The target is an HMA domain-containing protein from Bacteroidota: MNFKTNIKCDACVAKVTPALNKTVGEGNWEVNLLVPERTLTVKTDANVPEMVAALKEVGYTAEKV

The starting antibody Fv, numbered sequentially along each chain: VH: QVQLVQSGAEVKKPGSSVKVSCKASGGYFSVTAVSWVRQAPGQGLEWMGWISPYDGETNYAQKFQGRVIITADESSNTAYMELNSLKSEDTAVYYCAKREAPEIWTAESAPGIPFGIWGQGTMVTVSS VL: DIVLTQTPLSLPVSLGDQASISCRSSQSLSSSVYPNSLHWYLQKPGQSPKLLIYKASNRYSGVPDRFSGSGSGTDFTLKISRVEAEDLGVYFCSQSNLLLILTFGAGTKLELK

All structures and binding outcomes here are computed predictions, not measurements.

Q: In the first round, does VH Val31Glu + VH Arg99Phe + VL Ser32Thr damage binding?

A: It doesn't; predicted binding is about the same. VH residue 31 keeps its backbone hydrogen bond to target Asp10 but stops resting against target Leu33, and uncharged phenylalanine cannot replace the salt bridge from VH Arg99 to that aspartate. A new contact between VL Leu100 and target Ala11 may partly compensate. The start remains the working design.

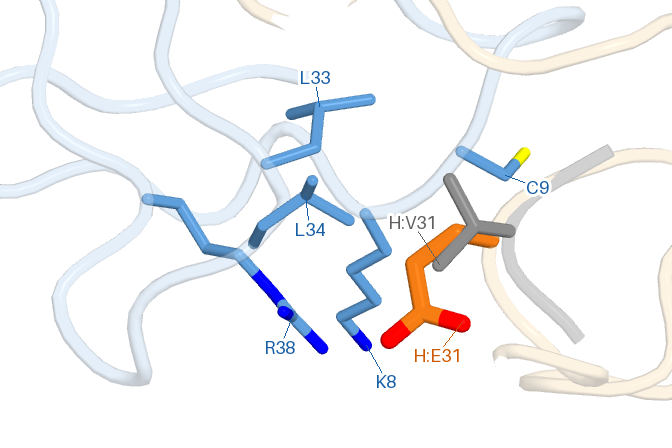
VH Val31Glu near target Lys8, Leu33 and Leu34, with the old side chain gray, the new one orange and the target blue. Each close-up shows one of several predicted models, with close polar atoms joined by dashes; only those that persist from model to model count as bonds in the text.

Q: Does VH Thr32Ser + VH Glu103Arg make the antibody bind better?

A: No, it is predicted to bind worse. Serine, a methyl group short of threonine, loses most of the packing against target Asp10, and VH Tyr54 loses its hydrogen bond to target Lys8. VH Arg103 meets target Leu34 as the glutamate did. Neither mutation is kept.

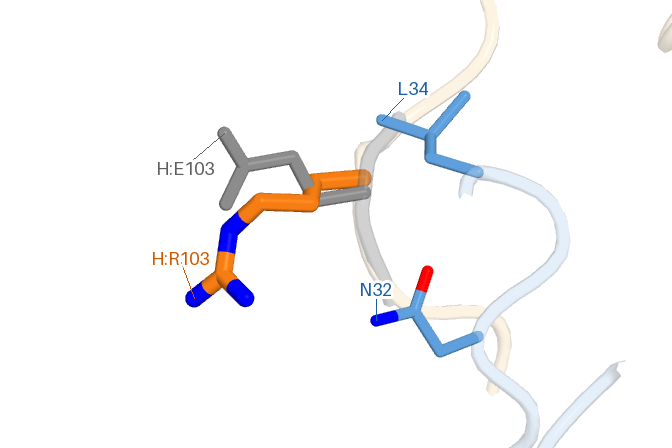
VH Glu103Arg beside target Asn32 and Leu34.

Q: Is complex formation favored or disfavored by VL Ser32Gly + VL Ala56Val?

A: Neither; the prediction hardly moves. VL Ser32 only grazes target Glu26, so glycine has little to lose, and VL residue 56 makes no lasting target contact in either form. The working design stays.

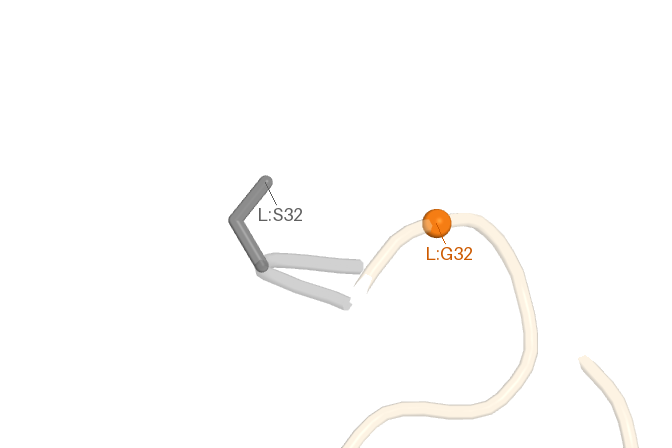
VL Ser32Gly, with the old binder laid onto the new pose and no target residue close enough to draw.

Q: Can VH Val31Leu + VH Glu103Arg be regarded as beneficial?

A: Yes, modelled binding improves, and this becomes the working design. The contacts do not explain why: VH Leu31 keeps the backbone bond to target Asp10 but loses target Leu33, while VH Arg103 still lies against target Leu34. Since the same arginine appears in round two, the loss there may owe more to VH Thr32Ser.

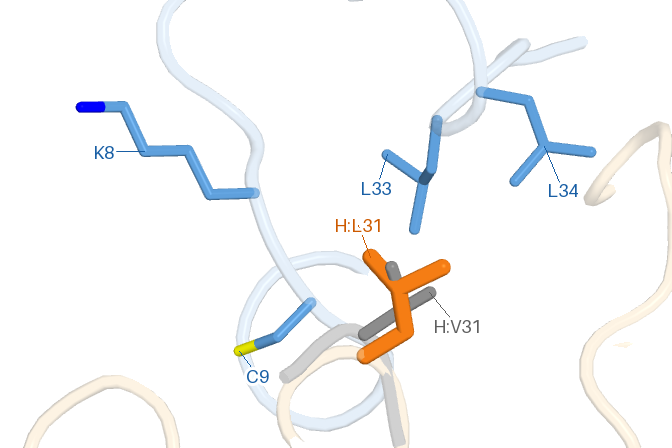
VH Val31Leu near target Lys8, Cys9, Leu33 and Leu34.

Q: Does VH Ile104Thr harm binding to the target?

A: It does; predicted binding suffers. In CDR-H3, isoleucine spans target Glu30 and Asn32, whereas the smaller, more polar threonine holds only the asparagine. Neighboring VH Arg103 also loses target Leu34. VH Thr106 picks up target Glu30, apparently without making up the difference, so isoleucine stays.

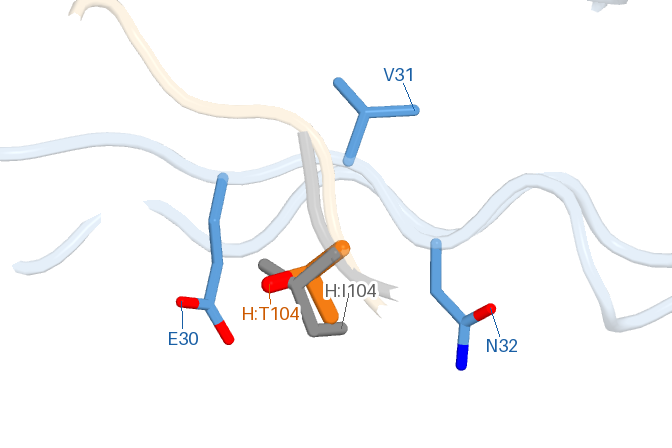
VH Ile104Thr beside target Glu30, Val31 and Asn32.

Q: Does VH Ser30Phe + VH Thr32Asn + VL Leu98Ile give better binding?

A: No, the prediction is far worse, and the antibody cannot be placed reliably. In the working design, VH Ser30 brushes target Cys9, VH Thr32 sits against target Asp10, and VL Leu98 meets target Thr17. Added bulk or altered shape could disturb these fits, but no single mutation can be blamed. All are dropped.

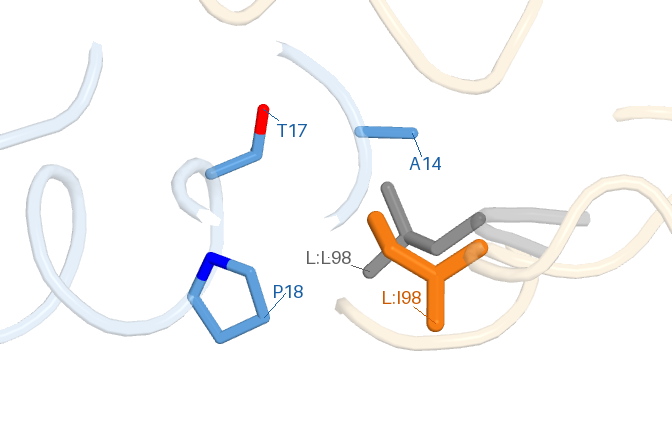
VL Leu98Ile near target Ala14, Thr17 and Pro18.

Q: Is the complex favored or disfavored by VH Thr106Ile?

A: Strongly disfavored in the prediction, with no dependable bound arrangement. Threonine, which is retained, only skims target Trp29 and Glu30. A larger side chain without a hydroxyl may crowd this edge or alter CDR-H3, though such light contacts cannot settle the cause.

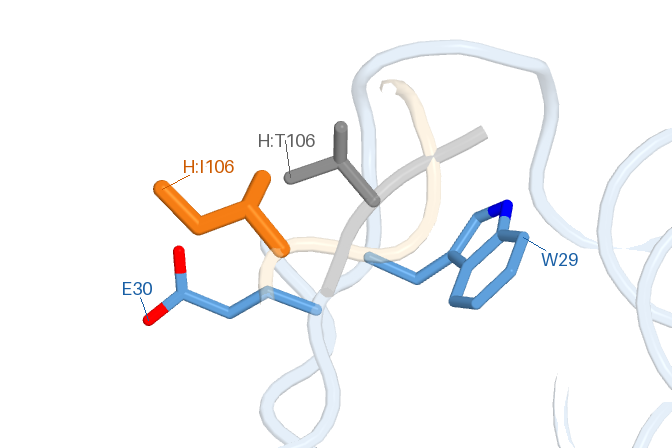
VH Thr106Ile beside target Trp29 and Glu30.

Q: Can VH Ser52Trp be considered helpful for engaging the target?

A: No, it is predicted to be highly detrimental and is discarded. This CDR-H2 serine lightly touches target Cys9 and Ala11. Tryptophan packs against the cysteine, but VH Trp50 loses its hold on target Ala11, suggesting that the large ring gains its contact by displacing another.

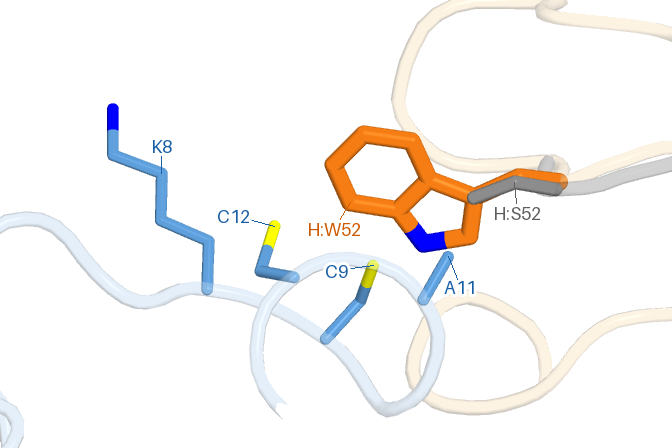
VH Ser52Trp near target Lys8, Cys9, Ala11 and Cys12.

Q: Does VH Ala107Met damage binding?

A: It does; computed binding falls sharply, leaving no trustworthy placement. Alanine tucks its methyl group against target Glu26 and Trp29, where a long methionine probably has too little room. Alanine stays.

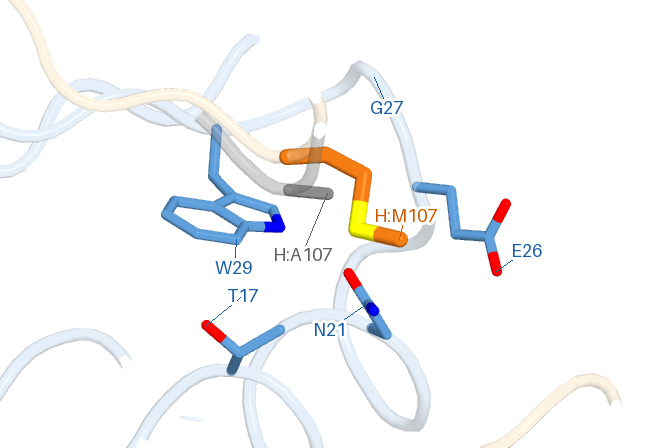
VH Ala107Met near target Thr17, Asn21, Glu26 and Trp29.

Q: Does VH Leu31Tyr + VH Trp105Gln + VL Leu98Asn strengthen binding?

A: No, predicted binding is much weaker, and the set is dropped. Glutamine keeps the backbone bond to target Val31 and packing on target Val13 and Leu33, but lacks tryptophan's contact with target Asp10. VL Asn98 lets go of target Thr17. Losing two hydrophobic side chains may outweigh the new contacts, which include VH Tyr31 against target Leu33 and Leu34, but the effects cannot be separated.

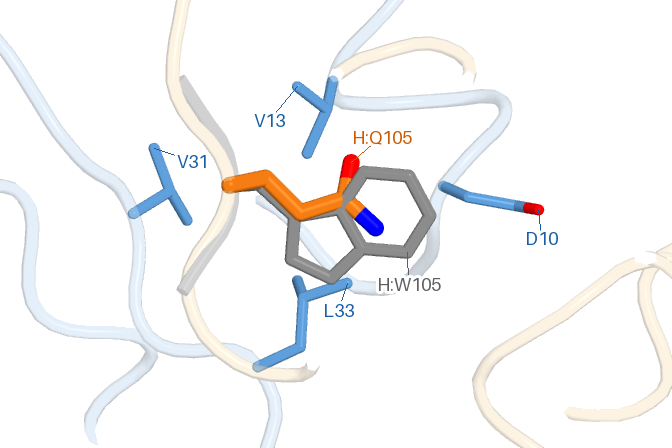
VH Trp105Gln among target Asp10, Val13, Val31 and Leu33.

Q: Is complex formation favored or disfavored by VH Leu31Val + VH Pro102Leu + VH Arg103Glu?

A: Favored in the prediction, and this becomes the working design. Two mutations restore starting residues, so VH Pro102Leu alone separates it from the start. The leucine only brushes target Leu33 and Leu34, while VH Val31 packs against both. VH Glu103 now hydrogen-bonds to target Asn32 and pairs backbones with target Leu33, and VH Ala110 reaches target Ala14. Removing proline's rigid ring plausibly lets CDR-H3 settle closer.

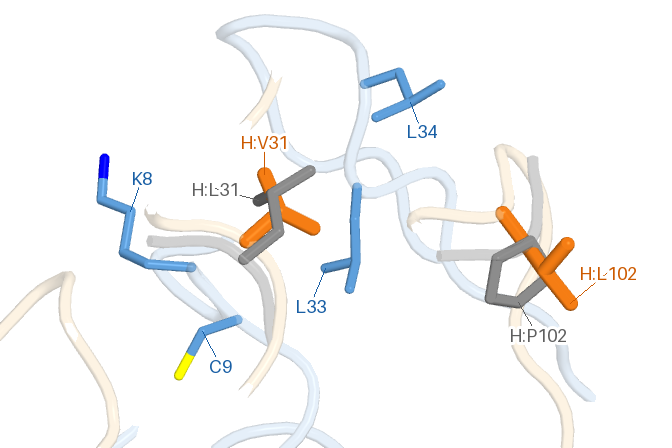
VH Leu31Val + VH Pro102Leu near target Lys8, Cys9, Leu33 and Leu34.

Q: Can VH Ala110Val be regarded as beneficial?

A: Yes, the predicted gain is large, and valine joins the working design. Its two extra methyl groups extend the contact from target Ala14 to Val13, probably filling hydrophobic space against the helix. Elsewhere, VL Ser32 gains a hydrogen bond to target Glu26, while VL Leu98 loses target Pro18.

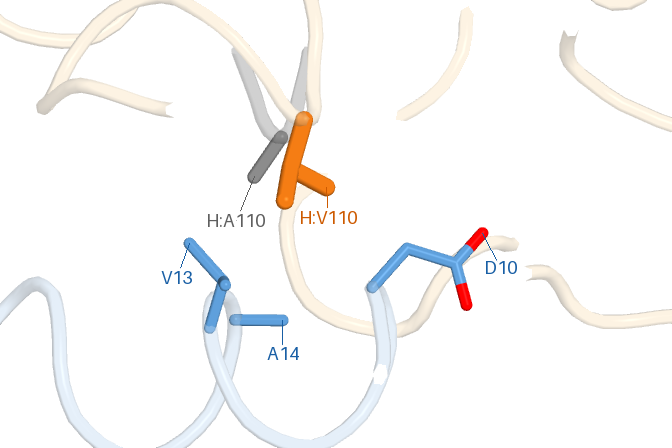
VH Ala110Val beside target Asp10, Val13 and Ala14.

Q: Does VH Ser30Asn impair binding?

A: It doesn't; modelled binding is stable. Both small polar residues merely graze target Cys9, so this CDR-H1 position seems to contribute little directly. The working design keeps serine.

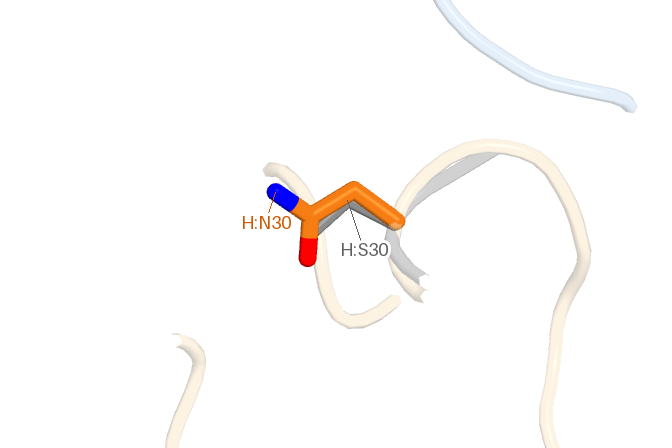
VH Ser30Asn, with no target residue close enough to draw.

Q: Does VH Thr106Ala + VL Ser32Asp make the antibody bind better?

A: No, predicted binding stays about level, and neither is adopted. Alanine keeps faint contact with target Val13 and Trp29, which suggests that isoleucine's earlier problem is bulk rather than the missing hydroxyl. VL Asp32 loses the hydrogen bond to target Glu26, understandably for two acids, at little apparent cost.

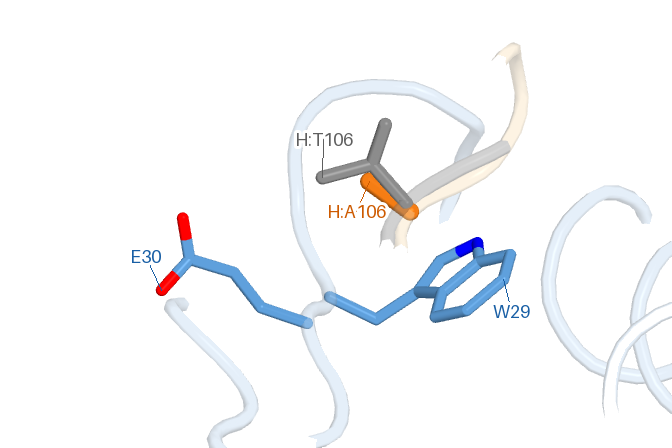
VH Thr106Ala beside target Trp29 and Glu30.

Q: Is the complex favored or disfavored by VH Leu102Ile?

A: Neither; computed binding is essentially unchanged, and leucine stays. Both isomers sit at the fringe of target Leu33 and Leu34. This fits the idea that losing proline matters more than the exact shape of its replacement.

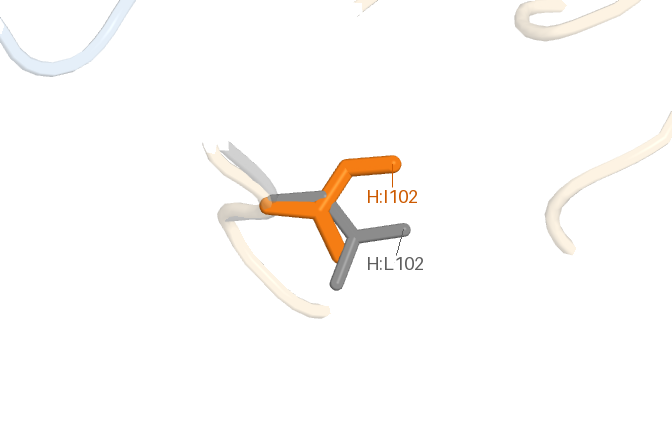
VH Leu102Ile, with no target residue near enough to show.

Q: Can VH Arg99Pro + VH Glu103Ile + VL Leu100Met be considered beneficial?

A: No, it is strongly detrimental in the prediction and is not kept. Proline removes the salt bridge to target Asp10, and isoleucine cannot supply glutamate's hydrogen bond to target Asn32, although methionine adds packing on target Asp10. Round one tolerates losing that salt bridge, so backbone strain or the lost asparagine contact may matter more; neither is tested alone.

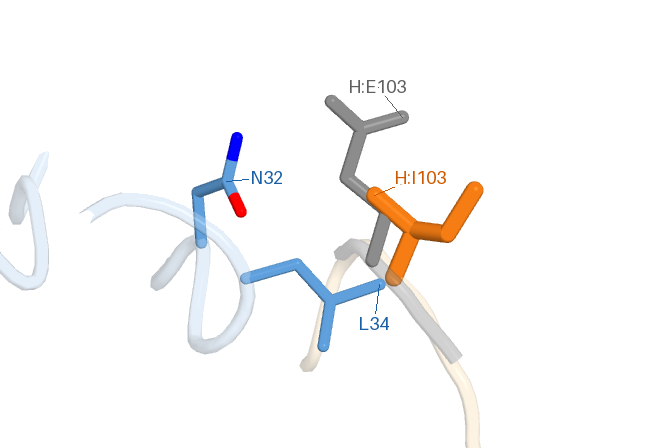
VH Glu103Ile beside target Asn32 and Leu34.

Q: Does VH Tyr28Thr + VH Val110Ala damage binding?

A: It does; predicted binding suffers badly, and both are rejected. Threonine cannot reach target Leu34 as the tyrosine ring does, and alanine gives up target Val13. The reversal at VH position 110 undoes a large gain and could explain much of the fall, leaving tyrosine's share uncertain.

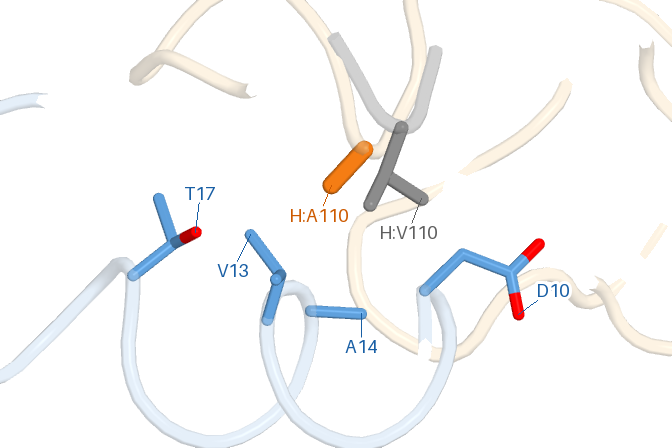
VH Val110Ala near target Asp10, Val13, Ala14 and Thr17.

The best design is the start with VH Pro102Leu + VH Ala110Val, and it is predicted to bind far better, with a confidently modelled interface: VH: QVQLVQSGAEVKKPGSSVKVSCKASGGYFSVTAVSWVRQAPGQGLEWMGWISPYDGETNYAQKFQGRVIITADESSNTAYMELNSLKSEDTAVYYCAKREALEIWTAESVPGIPFGIWGQGTMVTVSS VL: DIVLTQTPLSLPVSLGDQASISCRSSQSLSSSVYPNSLHWYLQKPGQSPKLLIYKASNRYSGVPDRFSGSGSGTDFTLKISRVEAEDLGVYFCSQSNLLLILTFGAGTKLELK

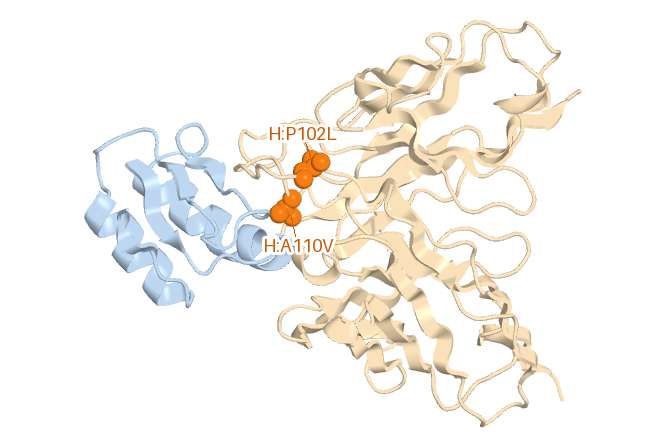
The final complex, with the target pale blue, the binder pale orange and side chains that differ from the start as orange spheres.

What does this target want, then? The predictions favor a CDR-H3 that joins hydrophobic packing to backbone hydrogen bonds. VH Val110 covers target Val13 and Ala14, VH Ile104 spans target Glu30 and Asn32, and aromatic VH Trp105 lies across target Asp10, Val13 and Leu33 while pairing backbones with target Val31. Leucine or isoleucine suits VH position 102, next to a glutamate that can hydrogen-bond to target Asn32.

Around this core, the favored model surrounds target Asp10 with backbone bonds from VH Val31 and Ala33, packing from VH Thr32 and the positive charge of VH Arg99. Acidic VH Glu57 pairs with target Lys15. The rings of VH Tyr28, Trp50 and Tyr54 meet target Leu34, Ala11 and Lys8 respectively, and VL Leu98 and Leu100 line the helix.

The predictions argue against bulk at VH positions 52, 106 and 107, against smaller side chains at VH positions 104 and 110, and against proline at VH position 102. Added size appears to pay where there is a gap to fill and the neighboring contacts largely survive.